# Side chains at the interface of a minibinder and a VOC domain-containing protein

The target is a VOC domain-containing protein.

Target sequence: MKPALFEHVNVTVSDPKKTAAMLVDLFGWHVRWEGPAKYDGYTVHVGTDDEYIALYALPKQDRMDEESYYRTGAVNHFGILVEDLDAAEQRILKSGLKTHSHQTYDPGSRFYFHDHDGIEWEIVSYV

Starting minibinder, 93 residues: NSLDYKKVKTLKDLVPVLKILKKAIEKGDKENLKKFYESIEEFQKRLKSFDISEEIANDAGRAIYIVIAAYKGKATESRLKKLKEYIAFLEKQ

Modelled complex:
């Protein structure tokens, strides 16, 4: 049996176009589609040809007010594989974001950053 | 003589280890780099126990990554320059 593929995730953000622009700049992704979405919302699909994130916003939404690690069903971070970890970090730092929690353990190295919505991104390299 | 990563208990202990590893990179001494790599999980666990600021922890982590990259054949002059800068910063703390 051929395994199923992870194709996308949908995540609520404050401004889909703003987050998409960040991900295009930092990760070299592209906008696959955008337009009106359920409940008078807006969505931007950003990623590669193979996988993407569906960024979704309503006209009005609340920010999460508790740590995701204490909520069943919450997503804690998105892991992003890169070839050159310190080059990826320099792009992130140059954009004005802060990085933290640099760790190396077999098989790879990683660090994390939080975006403007408090979403945690793990940047990882296995080389 | 030999590196004993199990004796690294504070930031003050970390700096001499990083200096030895930097010299190992410069000399192509893969044995010391391999010993460090094989101990990396224990070393990272000890680093998390240090009472240090996030800024200091980040530079320690960045220095460690450069050492691991060098073990994997990815040393560059730019990375060695950055490693020297991280070590100098950590030594002043």
């Amino acid at each position: 049996m051929k395994p199923a593929l992870f194709e996308h995730v949908n995540v609520t953000v404050s401004d889909p176009k703003k987050t998409a622009a960040m991900l295009v700049d930092l990760f070299g992704w592209h906008v696959r589609w955008e337009g009106p979405a359920k409940y008078d919302g807006y969505t931007v699909h950003v990623g590669t040809d193979d996988e993407y994130i569906a960024l979704y916003a309503l006209p009005k939404q609340d920010r999460m007010d508790e740590e995701s690690y204490y909520r069943t069903g919450a997503v804690n971070h998105f892991g992003i594989l890169v070839e050159d970890l310190d080059a990826a970090e320099q792009r992130i730092l140059k954009s004005g974001l802060k990085t933290h929690s640099h760790q190396t353990y077999d098989p790879g190295s990683r660090f994390y950053f939080h975006d403007h919505d408090g979403i945690e991104w793990e940047i990882v390299s296995y080389v | 003589n030999s590196l004993d990563y199990k004796k690294v208990k504070t930031l003050k202990d970390l700096v001499p280890v990083l200096k030895i590893l930097k010299k190992a990179i410069e000399k192509g001494d893969k044995e010391n780099l391999k010993k460090f790599y094989e101990s990396i999980e224990e070393f990272q666990k000890r680093l998390k126990s240090f009472d240090i600021s996030e800024e200091i922890a980040n530079d320690a982590g960045r220095a460690i990554y450069i050492v691991i990259a060098a073990y994997k054949g990815k040393a560059t002059e730019s990375r060695l320059k950055k490693l020297k800068e991280y070590i100098a910063f950590l030594e002043k703390q």

Every structure and binding outcome here is computed rather than measured.

## Binder helices 2 and 3

Mutant 1 changes the binder's Y to H at position 37, in helix 2, and R to M at position 62, in helix 3. Neither old residue has known partners, because the starting design, our initial template, has no reliable placement on the target. Judged against that template, the mutant's predicted hold is looser. Its placement is also uncertain, so contacts cannot explain the loss.

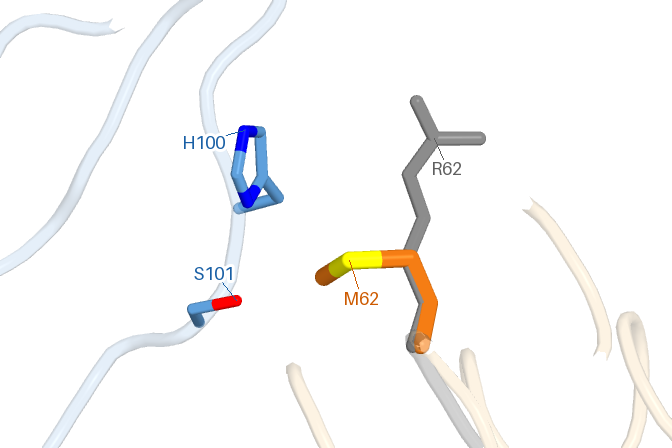
R to M at position 62 near target H100 and S101, with the old binder overlaid on the new pose, the old side chain gray, the new one orange and target residues blue. Only one of the repeated predictions is pictured each time, with dashes for its possible hydrogen bonds; only those that persist from model to model count as bonds in the text.

Mutant 2 changes E to K at position 41, in helix 2, and N to Q at position 58, in helix 3, again without known contacts. Following these substitutions, predicted binding is reduced. Reversing a charge and lengthening an amide yields no credible complex.

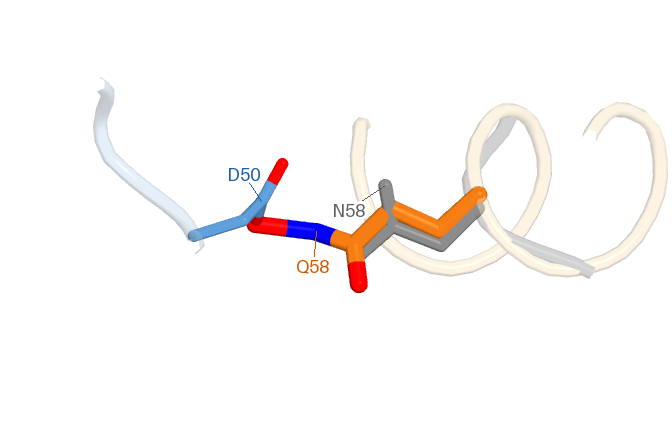
N to Q at position 58 near target D50, with the old binder overlaid on the new pose.

Mutant 3 changes N to F at position 58 of the same unplaced template. It is dropped, being predicted to bind worse. An aromatic ring replaces a small polar group, but no dependable contacts emerge to show why that hurts.

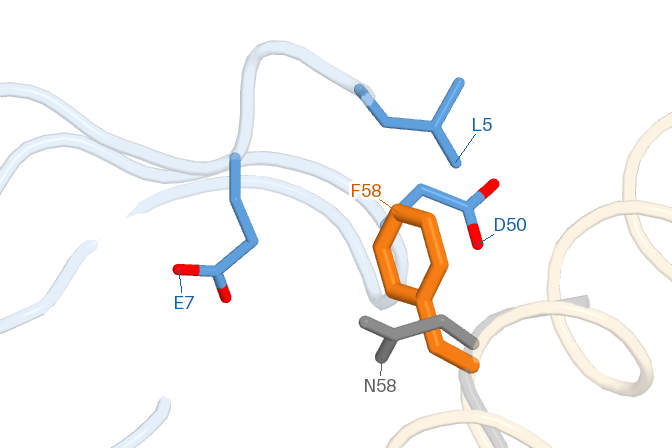
N to F at position 58 near target L5, E7 and D50, with the old binder overlaid on the new pose.

Mutant 4 changes I to L at position 40, in helix 2, and G to D at position 61, in helix 3, whose partners are likewise unknown. The pair may render the binder less potent, the prediction suggests. Placement remains unresolved, and neither substitution can be singled out.

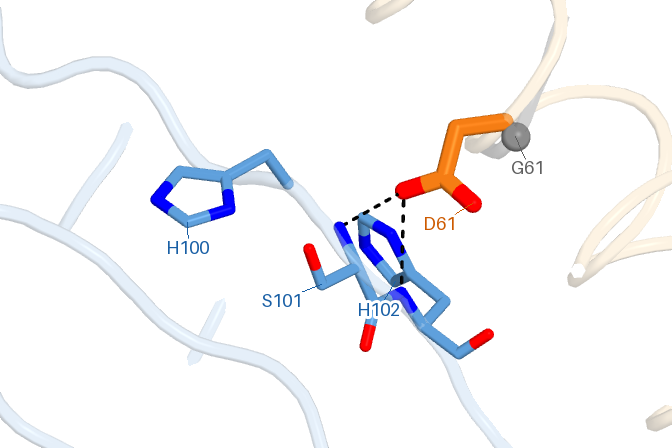
G to D at position 61 near target H100, S101 and H102, with the old binder overlaid on the new pose.

Mutant 5 changes K to E at position 48, in helix 2, and N to S at position 58, neither with established contacts. In this model, the pair appears to leave the binder better at binding, and it becomes the template. A defined complex emerges: E48 hydrogen-bonds to target Y105, while S58 rests against target H102 and hydrogen-bonds to it. These polar links may fix both helices in place, though their separate contributions are unknown.

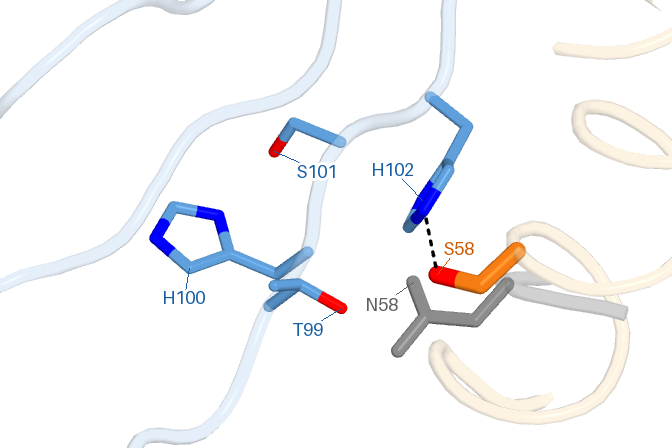
N to S at position 58, with target T99, H100, S101 and H102.

## Around target H102, T104 and V127

Mutant 6 changes G to D at position 61 and R to M at position 62. G61 only grazes target H102. R62 lies against target E89 and H102, forming a salt bridge with E89 and hydrogen bonds to T99 and H102. The mutant's predicted hold is far looser than the template's, and its placement becomes uncertain. Methionine cannot replace the salt bridge, and aspartate may crowd a tight spot; either could be responsible.

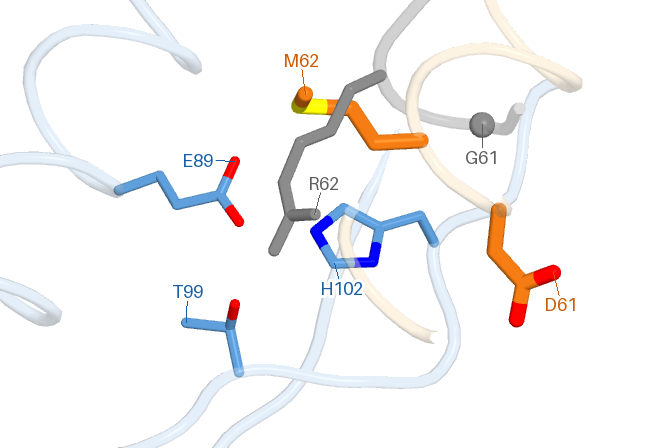
R to M at position 62 and G to D at position 61, with target E89, T99 and H102.

Mutant 7 changes I to T at position 40, which touches target T104, and K to F at position 74, a loop position touching target V127. Following these substitutions, predicted binding is greatly reduced, with no trustworthy complex left. Threonine offers less nonpolar surface, and a rigid ring may fit poorly where lysine could bend.

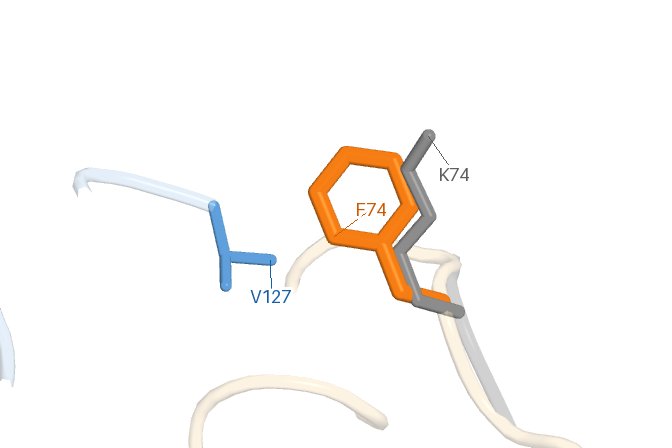
K to F at position 74 near target V127, overlaid on the template's pose.

Mutant 8 changes Q to F at position 44, in helix 2, and R to S at position 62. Q44 lies along target Q103, T104 and Y105 and hydrogen-bonds to the T104 backbone, while R62 engages target E89, T99 and H102. Predicted to bind far worse, this mutant is dropped. It has no settled placement, plausibly because phenylalanine cannot make that hydrogen bond, serine cannot make the salt bridge, or both.

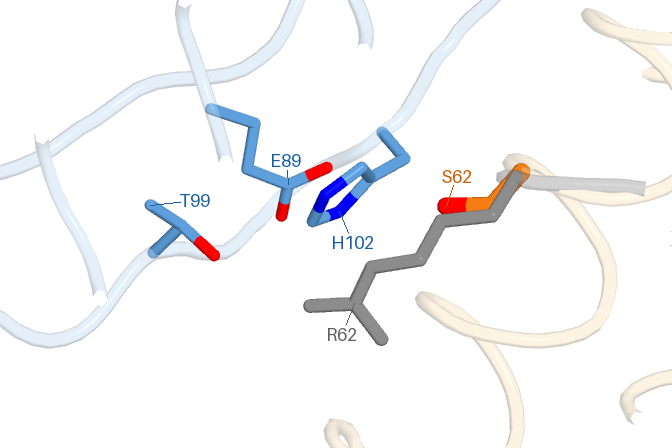
R to S at position 62 near target E89, T99 and H102, overlaid on the template's pose.

Mutant 9 changes E to L at position 41 and S to N at position 58. E41 touches target Y105 and D106, bringing like charges close together, and S58 bonds to target H102. The pair may leave the binder about equally potent in the prediction, so the template stands. L41 touches only Y105. N58 keeps the H102 interactions and adds a hydrogen bond to the target's T99 backbone. Position 58 apparently accepts either small polar residue, although opposing effects could be cancelling.

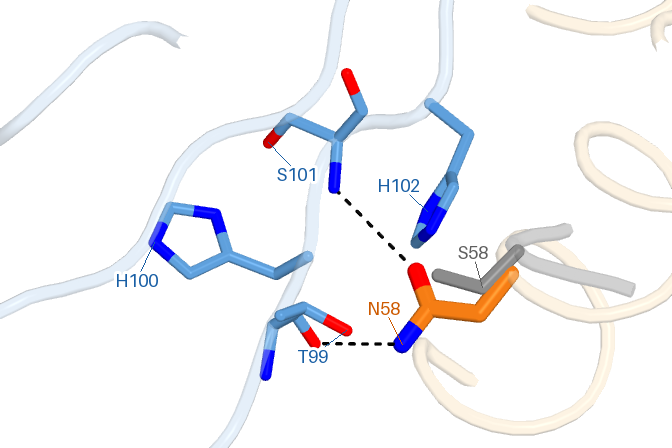
S to N at position 58, with target T99, H100, S101 and H102.

Mutant 10 changes Y to A at position 65, in helix 3. The tyrosine nestles against target L85, D86, S109 and V127 and hydrogen-bonds to the L85 backbone. In this model, the substitution appears to leave the binder far worse at binding. No reliable complex survives this single change, suggesting that the ring and its hydroxyl anchor the interface.

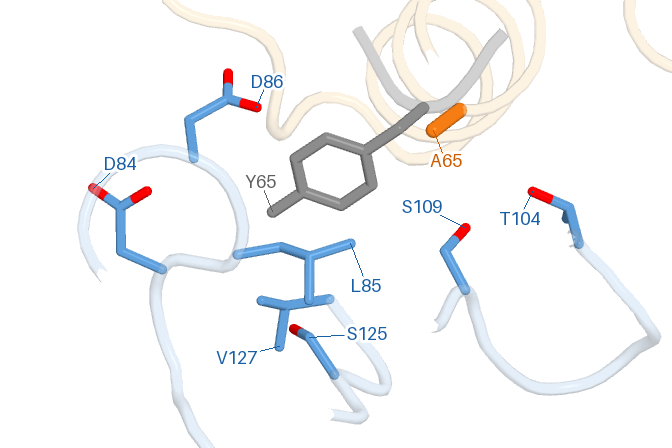
Y to A at position 65, with target D84, L85, D86, T104, S109, S125 and V127.

Mutant 11 changes G to T at position 61, where glycine just brushes target H102. Judged against the template, the predicted hold is far looser, and placement is again doubtful. Glycine probably lets helix 3 approach closely, leaving no room for a branched side chain. A residue with little contact can still matter.

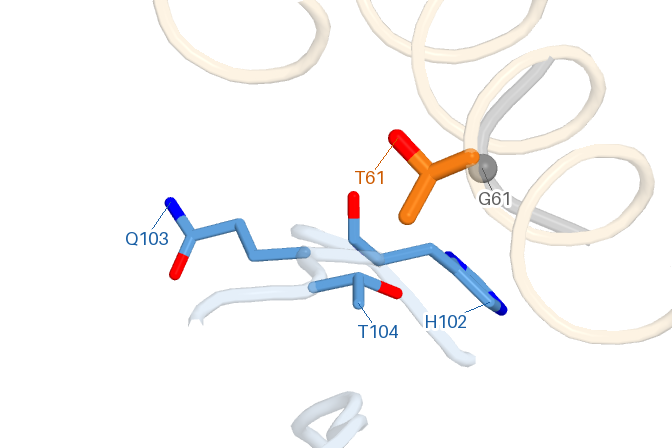
G to T at position 61 near target H102, Q103 and T104, overlaid on the template's pose.

## The helix 2 and helix 4 flanks

Mutant 12 changes E to D at position 38, a helix 2 site without persistent target contact. Following the substitution, predicted binding is essentially unaltered, and the template stays. Aspartate also finds no steady partner, so shortening this acid probably matters little.

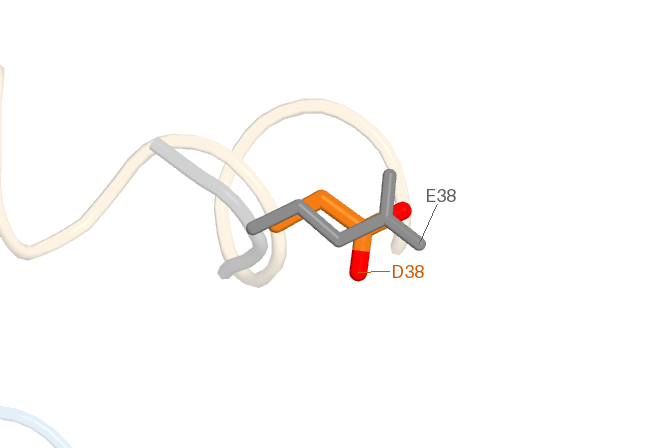
E to D at position 38, with no target residue close enough to draw.

Mutant 13 changes R to N at position 79, in helix 4, where arginine forms salt bridges with target D84 and D86. This one is a keeper: predicted to bind far better, it becomes the template. N79 hydrogen-bonds to D84. Binder I64 now reaches target T104, and binder Y86 leans on and hydrogen-bonds to target D86. Meanwhile, binder E41 leaves target D106, and binder R62 loses its hydrogen bond to target H102. The shorter side chain may let the helices seat better, outweighing the lost salt bridges.

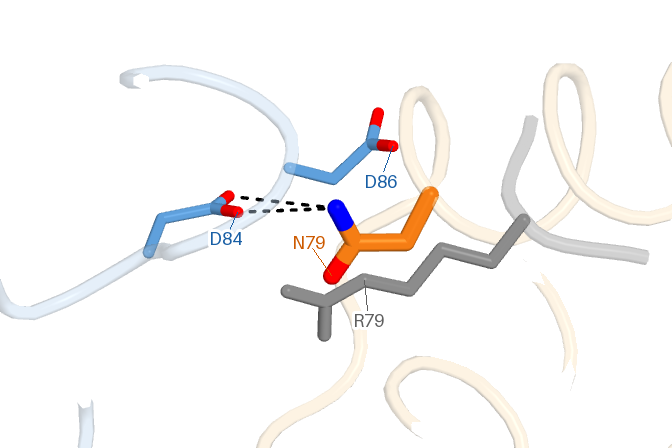
R to N at position 79, with target D84 and D86.

Mutant 14 changes S to N at position 39 and E to N at position 41, both in helix 2. S39 has no steady partner, and E41 touches target Y105. The pair may render the binder more potent, by prediction, and becomes the template. N39 makes no lasting contact, whereas N41 keeps Y105 and hydrogen-bonds to the target's D106 backbone. Binder Q44, E48 and I66 gain packing against target T104, Y105 and D86, respectively. A neutral amide plausibly suits this acidic neighborhood, although its effect is not isolated.

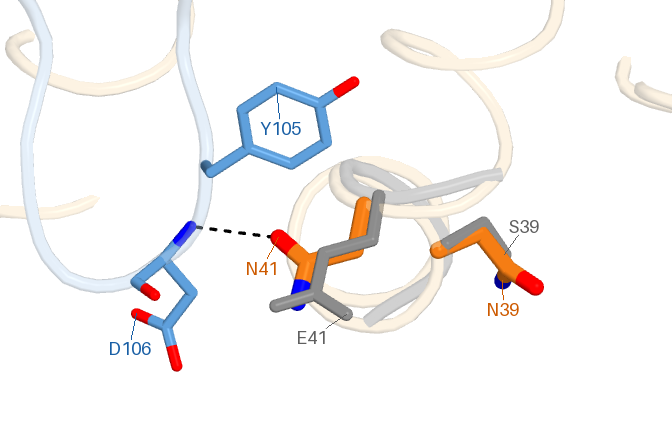
E to N at position 41 and S to N at position 39, with target Y105 and D106.

## The target's Y105 and L85 patches

Mutant 15 changes L to F at position 18, in helix 1, and E to K at position 48. L18 has no steady target contact. E48 hydrogen-bonds to target Q103 and Y105 and rests against Y105. In this model, the pair appears to leave the binder far worse at binding. K48 merely skims Q103, so the lost hydrogen bonds are a likely cause. F18 still makes no lasting target contact but could disturb the binder's fold.

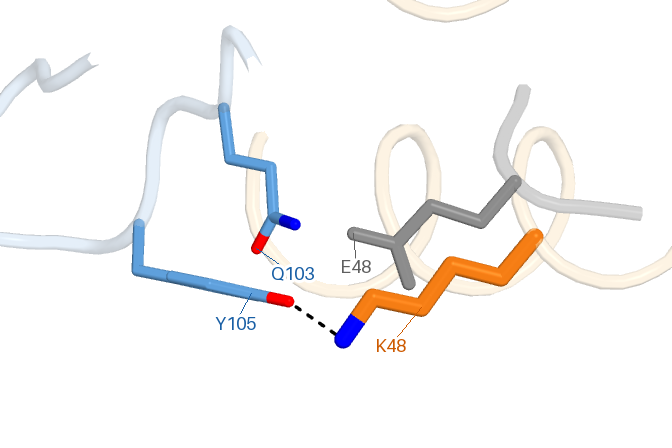
E to K at position 48, with target Q103 and Y105.

Mutant 16 changes Y to M at position 65. Here tyrosine contacts target D84, L85, D86, S109 and V127, and bonds to the L85 backbone. The mutant's predicted hold is far looser than the template's. M65 touches target L85, H102, S109 and R110 but lacks that hydrogen bond. Binder R62 regains its bond to target H102, and binder K82 forms a salt bridge with target D86, yet binder I64, I66 and K72 lose their packing against the target. Nonpolar bulk alone apparently cannot replace tyrosine.

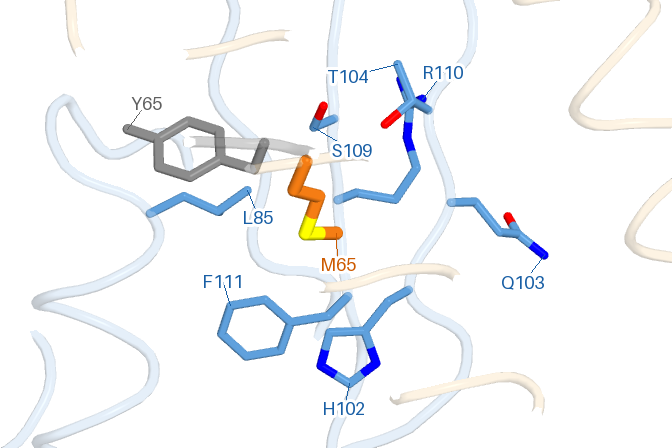
Y to M at position 65, with target L85, H102, Q103, T104, S109, R110 and F111.

## The whole interface

The best design is mutant 14, carrying N39, N41, E48, S58 and N79. It has a confidently modelled interface and is predicted to bind far better than the start.

Final sequence: NSLDYKKVKTLKDLVPVLKILKKAIEKGDKENLKKFYENINEFQKRLESFDISEEIASDAGRAIYIVIAAYKGKATESNLKKLKEYIAFLEKQ

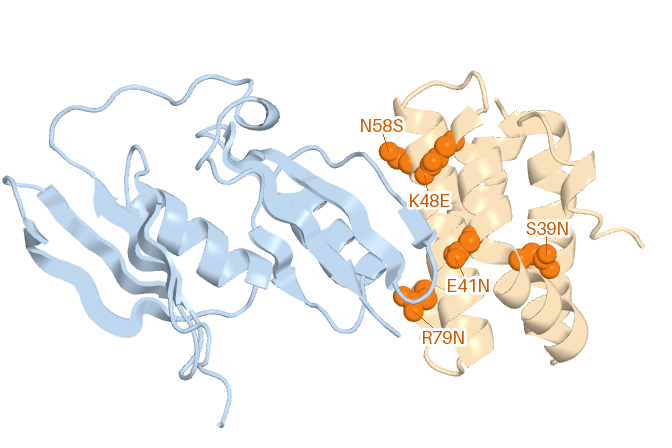
The final complex, with the target pale blue, the binder pale orange and side chains that differ from the start as orange spheres.

The predictions most clearly favor tyrosine at binder position 65 against target L85, glycine at 61 beside target H102, and the short, neutral asparagine at 79 facing target D84. Less directly, from paired substitutions, they favor arginine at 62 for target E89, serine or asparagine at 58 for target H102, and hydrogen-bonding N41, Q44 and E48 along target Q103 to D106. Binder Y37, I40, I64, I66, K72, K74 and Y86 complete the modelled interface.

The predictions argue against adding bulk at 61, replacing the ring at 65 with alanine or methionine, and keeping arginine at 79 merely for its salt bridges. More tentatively, they discourage lysine at 48 and giving up the positive charge at 62.